How an antibody Fv meets the helices and loops of an AIG2-like domain

The surface covered here is mixed. Two helical stretches of the target present aromatic and greasy side chains beside a run of acidic ones, and neighbouring loops add tyrosines, further acids and an arginine near the chain's end. The target is a gamma-glutamylcyclotransferase AIG2-like domain-containing protein from Cytophagales, and the binder is an antibody Fv made of VH and VL. The structures are computed, and each verdict rests on a predicted interface, not a measured affinity. Residues are numbered sequentially along each chain, not by an antibody scheme.

Target sequence: MEYLFVYGTLLSTFPENPFRLFLEKNTQFVGEAFTYGKLFLVDYYPGLIPNNHHENHKVFGEIVNFNGSLDILAYLDEYEDFNSNDISNSLYIRELKECFLLENNKSFNCHTYIYNKNVDNLKFLTNGRFILR

Starting antibody: VH: QVQLQESGPGLVKPSETLSLTCTVSGGLKSRQTWSWIRQPPGKGLEWIGYILTTGIASYNPSLRSRVTISVDTSKNQFSLKLSSVTAADTAVYYCARGPWLYHNGVSGFDIWGQGTMVTVSS VL: DIQMTQSPSSLSASVGDRVTITCQASQDIFKHLNWYQQKPGKAPKLLIYDADTLQTGVPSRFSGSGSGTDFTFTISSLQPEDIATYYCQQSLRPPLTFGLGTKVDIK

Predicted structure:
């Protein structure tokens, strides 16, 4: 059983995204969650950056689980523009990251897409939540 | 060089299913959308829907109950079926390579077929 | 759905004139706005994508600008071969939507 943390355009709040619909057909919802990190507005989608070792910012999202024999990650890697054969040019990098359920603080190691470009000129979302207007 | 060509019947009877195929010379690629777009005579452009090489599709809500788009990557083809047609479905139908609408996308319909006229008539 | 309002619906201008067409989105589409040229009997041709980026092989007299909801397409010096209908189109999210078009003629 593998876990995925989503915090952007794959959230359940985007039901008309065909990749969100793909997730709903192929995964089970575990719960609302957070992970430690900083959230920036990239375009119509956000990017998660790791905290510096003195920071305790949180990014909020959702955990889903799926059978590891399903090739779901290949579809999501295409969506997120992660290429394991060209990491330096990838828009996001997929890594395992500890995530915590809001309900009970139970933790899971979740596949998470980490933003892989410069954030110096991007808006920092200080509440750690992505809402598209 | 990528080229798109529509094929299928030019005349369809009311209540029947319109069926078209787009053949993609140079092959279907990932991280692109493969779309059908139509244009009634003398009118503007209407996006029908797209499909990805993975089979994930998105349809115009105005047509969703009647439309299916399919892909056959082994033949470098994608197809359109529009059921229960009426005279309002008379149009030139285009297939097009379209924008990747997701993260780090390439934007725009940059390659189009020449279009095929489909008339819905008794 | 994101509606695209294009104006004017038609215009006539002389060879060498500056031509401007506008397009307004019903909601913020950032820079996800494209412009197409369609000549009679032909498929549309992409001229500009992402509001202001010129497609390869397109003459430099064509340009675009804007972000958010308000966008402008310009032909700096109209040529006889530019007689066509021009369409804007948003590519932020499905359903992908086009403006109604602007027919450009020469006086």
């Amino acid at each position: 059983m593998e876990y995925l943390f989503v915090y952007g355009t794959l959230l359940s709040t985007f039901p008309e995204n065909p990749f969100r619909l793909f997730l709903e057909k192929n995964t089970q919802f575990v719960g609302e969650a957070f992970t430690y990190g900083k959230l920036f507005l990239v375009d119509y989608y956000p990017g998660l950056i790791p905290n510096n070792h003195h920071e305790n910012h949180k990014v909020f999202g959702e955990i889903v689980n799926f059978n590891g024999s399903l090739d779901i990650l290949a579809y999501l890697d295409e969506y997120e523009d992660f290429n394991s054969n060209d990491i330096s040019n990838s828009l996001y990098i997929r890594e395992l990251k500890e995530c915590f359920l809001l309900e009970n603080n139970k933790s899971f190691n979740c596949h998470t897409y980490i933003y892989n470009k410069n954030v110096d000129n991007l808006k920092f979302l200080t509440n750690g939540r992505f809402i598209l207007r | 060089q990528v080229q798109l060509q529509e094929s299928g019947p030019g005349l369809v009877k009311p209540s029947e299913t319109l069926s078209l195929t787009c053949t993609v010379s140079g092959g279907l690629k990932s991280r692109q959308t493969w779309s059908w777009i139509r244009q009634p005579p003398g009118k503007g452009l209407e996006w029908i829907g797209y499909i990805l090489t993975t089979g994930i599709a998105s349809y115009n809500p105005s047509l969703r109950s009647r439309v299916t788009i399919s892909v056959d990557t082994s033949k470098n083809q994608f197809s359109l079926k529009l059921s229960s047609v009426t005279a309002a479905d008379t149009a030139v139908y285009y297939c097009a390579r379209g924008p990747w609408l997701y993260h780090n996308g390439v934007s725009g319909f940059d390659i189009w077929g020449q279009g095929t006229m489909v008339t819905v008539s008794s | 759905d994101i509606q695209m309002t294009q104006s004017p619906s038609s215009l006539s201008a002389s060879v060498g004139d500056r031509v401007t067409i506008t397009c307004q989105a019903s909601q913020d589409i950032f820079k996800h706005l494209n412009w197409y040229q369609q000549k009679p009997g032909k498929a549309p041709k992409l001229l500009i994508y992402d509001a202001d980026t010129l497609q390869t092989g397109v003459p430099s007299r064509f340009s675009g600008s804007g972000s958010g909801t308000d966008f402008t397409f310009t032909i700096s010096s109209l040529q006889p071969e530019d007689i066509a209908t021009y369409y804007c189109q948003q590519s932020l999210r499905p359903p992908l939507t086009f403006g109604l078009g602007t027919k450009v003629d020469i006086k």

In the starting model, VH I56 lay against the target's P18, F19, F22 and Y75, with VH L52 on F19 and VH T54 on Y75. VH R31 paired with the acidic D81 and hydrogen-bonded to E78. In the third VH loop, Y102 rested on F19 and Y79, H103 hydrogen-bonded to T9 and E80 amid several aromatic neighbours, and N104 hydrogen-bonded to D81. On the VL side, F30, H32 and L92 gathered around the target's Y44, with H32 also hydrogen-bonded to D43. This antibody was the first template; each round altered the best design so far.

The first round made one substitution, VH N104→E. It was expected to hurt badly, so the template stayed as it was. N104 had hydrogen-bonded to the target's D81 and also touched L91. The variant had no reliably modelled placement, so its new contacts cannot be read. A likely reason is charge: glutamate brings a negative group to a spot where the asparagine had been next to an aspartate.

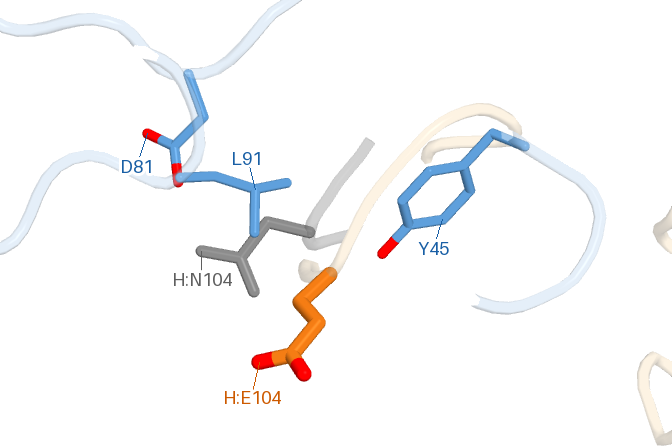
VH N104→E near the target's Y45, D81 and L91, with the old side chain in gray, the new one in orange and the target's residues in blue. Each close-up shows one of several predicted models, with close polar atoms joined by dashes; some don't hold up in repeat predictions, and the text doesn't count them.

The next round combined VH T54→V, VH N104→S and VL L92→H. Together they were expected to hurt badly, and the template was kept. V54 still lay on the target's Y75 and reached E78, while H92 gained a hydrogen bond to the backbone of R133. S104, however, had only marginal contact with Y44 and Y45, and VH R31 lost its salt bridge with D81. The loss of polar links to D81 probably outweighed the gains, though the three substitutions cannot be separated.

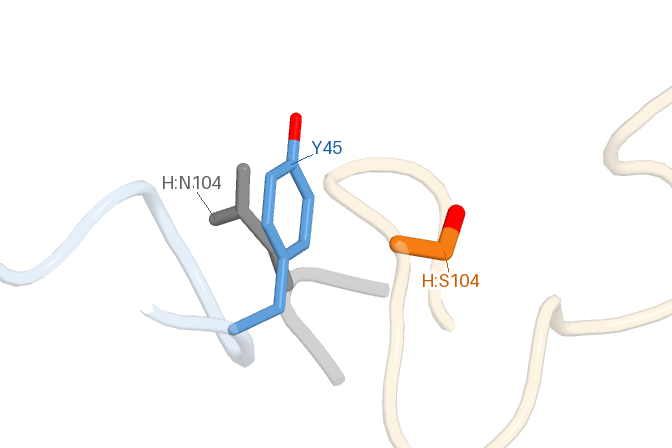
VH N104→S beside the target's Y45, with the old binder laid onto the new pose.

VH R31→L, VH Y50→T and VH H103→L were then tried together. The combination was predicted to be far worse, and the template was unchanged. R31 had held D81 and E78, H103 had hydrogen-bonded to T9 and E80, and Y50 had only grazed P18. No dependable pose emerged for the variant. Leucine can supply neither the charge of R31 nor the hydrogen bonds of H103, which plausibly matters against so acidic a patch; the share of each change is unknown.

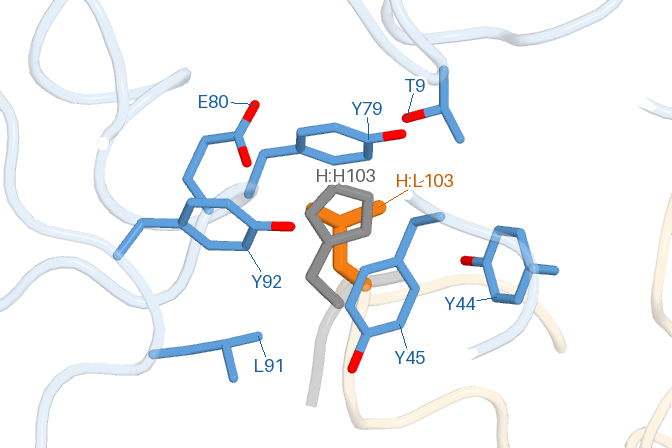
VH H103→L among the target's T9, Y44, Y45, Y79, E80, L91 and Y92.

The following round brought VH S30→G, VH Y50→N and VH L52→G. This set, too, was expected to hurt severely, leaving the template in place. L52 had been the substantial contact of the three, lying on the target's F19; S30 and Y50 had little more than glancing contact with E78 and P18. The model gave no trustworthy placement afterwards. Glycine has no side chain to cover F19, so lost greasy contact is a reasonable suspect, but not an isolated one.

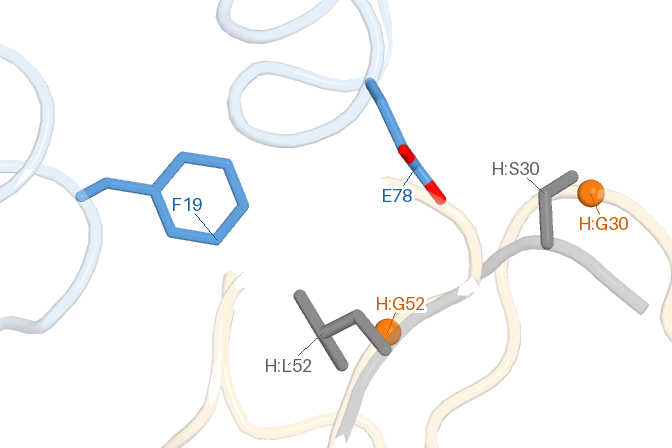
VH S30→G and L52→G near the target's E78 and F19.

A single VL substitution came next, F30→Q. On its own it was expected to hurt badly, and the template was retained. F30 had lain across the target's D43, Y44 and L132. The modelled complex was too uncertain to show what Q30 would touch. Since nothing else changed, the result points to this position: a polar, non-aromatic side chain is probably a poor replacement for a ring beside Y44 and L132.

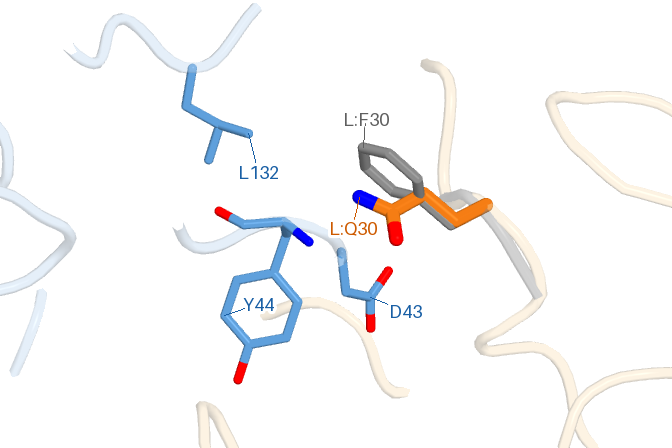
VL F30→Q near the target's D43, Y44 and L132, with the variant laid onto the earlier design's pose.

VH Y50→R, VH N104→Y and VL L92→N followed as a group. The prediction was again much worse, so none was carried forward. N104 had hydrogen-bonded to D81, L92 had rested on Y44, and Y50 had barely met P18. With no settled pose, the replacements' contacts are unknown. Tyrosine is far bulkier than asparagine and may not have fitted at 104, while asparagine is a poorer greasy partner for Y44 than leucine; either could have contributed.

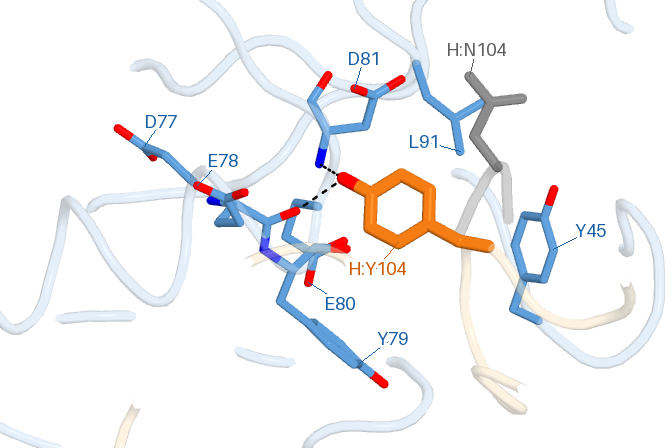
VH N104→Y and the target's Y45, D77, E78, Y79, E80, D81 and L91.

In the next round the substitutions were VH L101→P, VH Y102→K and VL H32→N. They were expected to hurt badly as a set, and the template did not move. L101 had used its backbone to hydrogen-bond to the target's Y44, Y102 had covered F19 and Y79, and H32 had hydrogen-bonded to D43. None of these contacts could be followed into a dependable new model. Proline stiffens a backbone and lysine lacks an aromatic ring, so the third VH loop may have suffered twice, but the group does not show which change mattered.

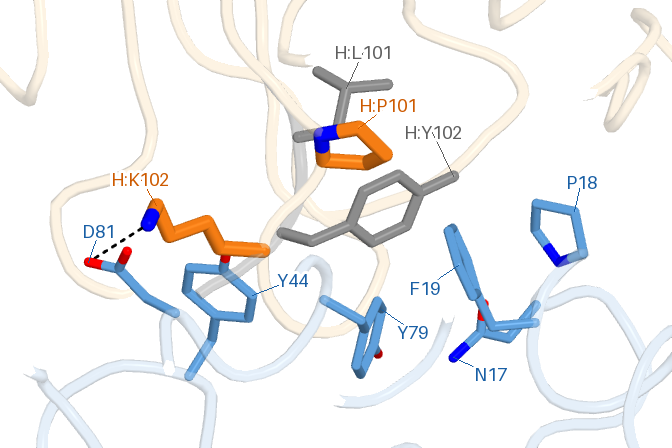
VH L101→P and Y102→K near the target's N17, P18, F19, Y44, Y79 and D81.

VH S30→Y was tested alone. Despite its larger side chain, it was expected to hurt badly, and the serine stayed. S30 had scarcely met the target's E78, whereas Y30 lay firmly against it. Elsewhere, VH H103 lost its packing against E80, and VH N104 lost both its hydrogen bond to D81 and its packing there. The added bulk probably shifted the antibody enough to cost more than the new contact gave.

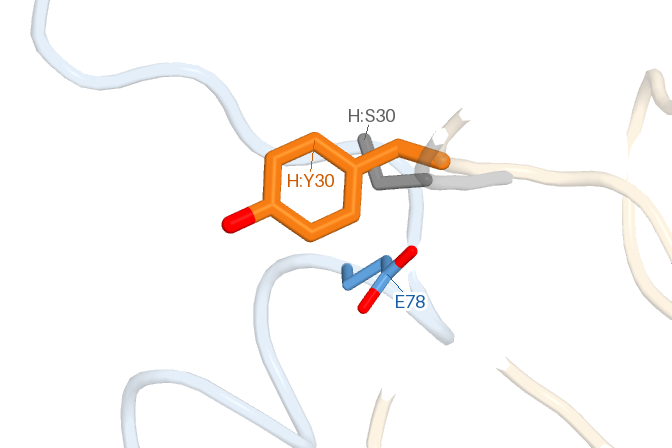
VH S30→Y beside the target's E78.

Another group joined VH Y102→E, VL F30→S and VL R93→A. It was expected to be far worse, and the template stood. Y102 had covered F19 and Y79, F30 had covered D43, Y44 and L132, and R93 had only brushed L132. No reliable pose was available for the variant. Two aromatic side chains were lost at once, a plausible cause given their greasy and aromatic neighbours, but the blame cannot be divided.

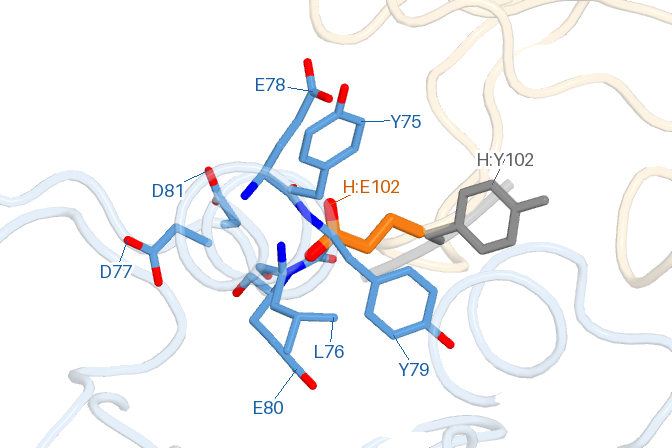
VH Y102→E and the target's Y75, L76, D77, E78, Y79, E80 and D81, with the variant laid onto the earlier design's pose.

VH S30→G, VH I56→E and VH N104→I were combined next. Here too the substitutions were expected to hurt badly, and all three were dropped. E56 formed a salt bridge with the target's K25 and touched P18, L21 and F22, but no longer F19 or Y75. I104 had only slight contact with Y44, in place of asparagine's hydrogen bond to D81, and VH Y102 lost F19 and Y79. One new salt bridge apparently did not repay the loss of greasy and aromatic contact.

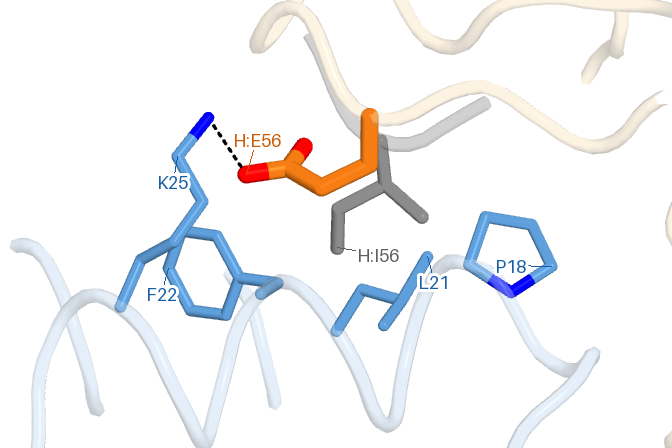
VH I56→E near the target's P18, L21, F22 and K25, with the old binder laid onto the new pose.

VH T54→N, VH Y102→H and VL L92→I made up the following round. Together they were expected to help, and the variant became the new template. N54 kept its contact with the target's Y75 and added a hydrogen bond to E78. H102 left F19 and Y79 for Y45, D81 and L91, and its backbone hydrogen-bonded to Y44. I92 still rested on Y44. There were costs, including the hydrogen bond from VH H103 to T9. The smaller, polar histidine may have suited the acidic edge better, but the three substitutions share the credit.

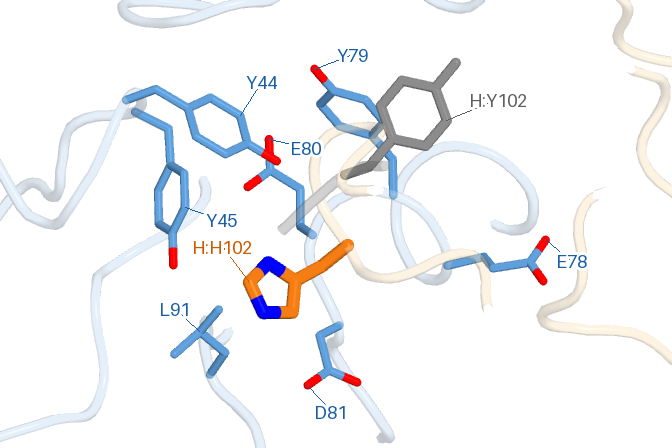
VH Y102→H and the target's Y44, Y45, E78, Y79, E80, D81 and L91.

On this new template, VH Y50→I, VH A57→I and VL H32→R were introduced. The set was expected to hurt badly and was not carried forward. I50 made no lasting contact and I57 only skimmed L21. R32 kept the packing on Y44 but lost histidine's hydrogen bond to D43, while VH H102 lost D81 and L91. These losses fit the poorer prediction, although VH S58 gained a hydrogen bond to the backbone of E16; no single culprit can be named.

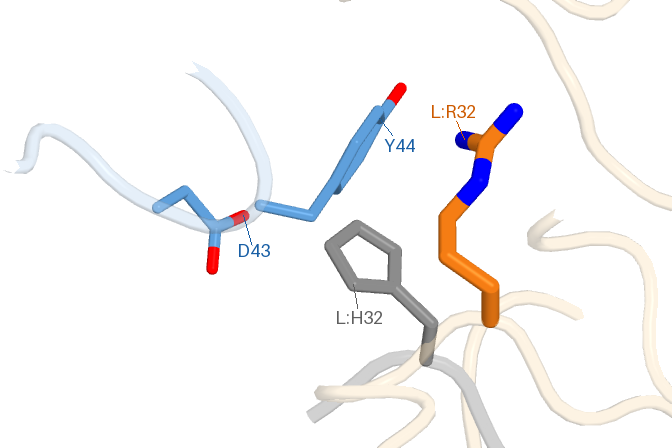
VL H32→R beside the target's D43 and Y44.

VH G98→A, VH N104→E and VL F30→Y came next. This combination was expected to help, and it became the template. In the preceding model N104 had faced N17 and P18 rather than D81. E104 now formed a salt bridge with the target's R133, touched N17 and hydrogen-bonded through its backbone to Y44. Y30 kept its ring on D43 and Y44 and added a side-chain hydrogen bond to the backbone of D43. A98 touched nothing. The altered surroundings of position 104 offer a likely reason why glutamate, unfavourable in the first round, was tolerated here: it now had an opposite charge to meet.

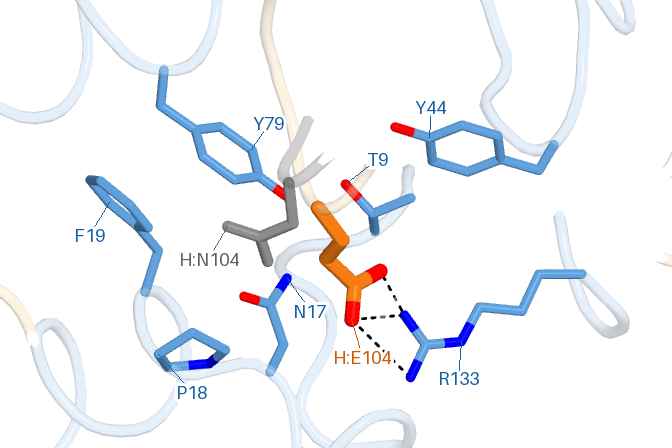
VH N104→E near the target's T9, N17, P18, F19, Y44, Y79 and R133.

VH R31→K followed as a lone substitution. It was expected to help, and lysine was carried forward. In the current template R31 had hydrogen-bonded to the backbone of E78 but no longer paired with D81. K31 gave up that hydrogen bond and formed a salt bridge with D81, while VH H102 regained contact with D81. Restoring a charge pair is the simplest explanation, since both side chains are positive.

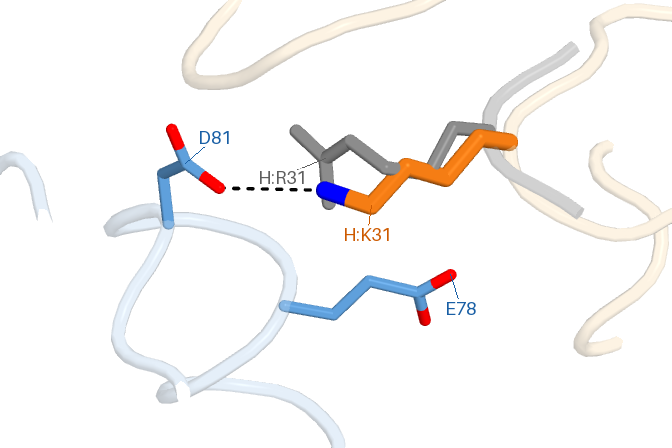
VH R31→K near the target's E78 and D81.

VH G105→R was then tried alone. It was expected to hurt, though less severely than the worst variants, and glycine was kept. The backbone hydrogen bond from position 105 to the target's Y44 survived, and R105 even lay against that tyrosine. VH H102 lost D81, but an earlier template had managed without that contact, so this alone explains little. Crowding from the large side chain is possible; the contacts do not settle it.

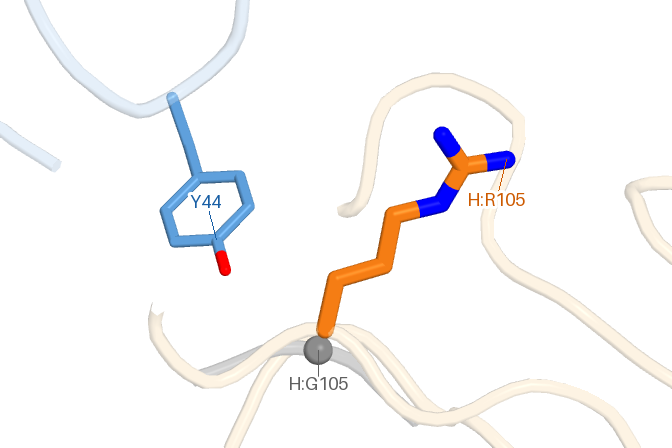
VH G105→R beside the target's Y44.

The best design overall was therefore the one carrying VH R31→K, T54→N, G98→A, Y102→H and N104→E, with VL F30→Y and L92→I. It was predicted to be far better than the starting antibody.

Final antibody: VH: QVQLQESGPGLVKPSETLSLTCTVSGGLKSKQTWSWIRQPPGKGLEWIGYILTNGIASYNPSLRSRVTISVDTSKNQFSLKLSSVTAADTAVYYCARAPWLHHEGVSGFDIWGQGTMVTVSS VL: DIQMTQSPSSLSASVGDRVTITCQASQDIYKHLNWYQQKPGKAPKLLIYDADTLQTGVPSRFSGSGSGTDFTFTISSLQPEDIATYYCQQSIRPPLTFGLGTKVDIK

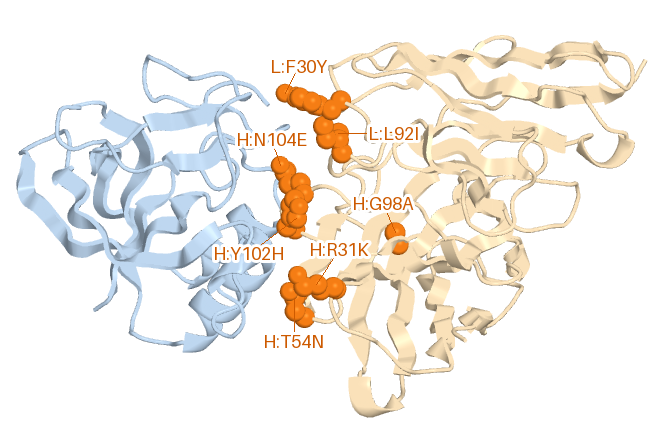
The whole final complex, with the target in pale blue, the binder in pale orange and the side chains that differ from the start as orange spheres.

What this target wants from a binder, as far as the predictions favor anything, is a greasy centre framed by well-matched charges. VH L52 and I56 cover P18, F19, F22 and Y75 and are best left hydrophobic, although their replacements were tested only in groups. VH 31 favors a positive side chain facing D81; lysine's advantage over arginine was seen in isolation. VH 30 should stay small, since tyrosine there was unfavourable alone. At VH 54, asparagine can serve both Y75 and E78.

In the third VH loop, histidine at 103 suits the mix of tyrosines and E80, and histidine at 102 suits Y45, D81 and L91, though neither was isolated. At VH 104, glutamate is favored only where it can reach R133, not where it would sit by D81. Glycine is preferred to arginine at VH 105. On VL, position 30 wants an aromatic ring, with tyrosine promising; H32 is worth keeping for D43, and a greasy residue at 92 for Y44. The main things to avoid are negative charge beside the target's acids, polar replacements where a ring or greasy side chain covers the surface, and added bulk that disturbs better contacts nearby.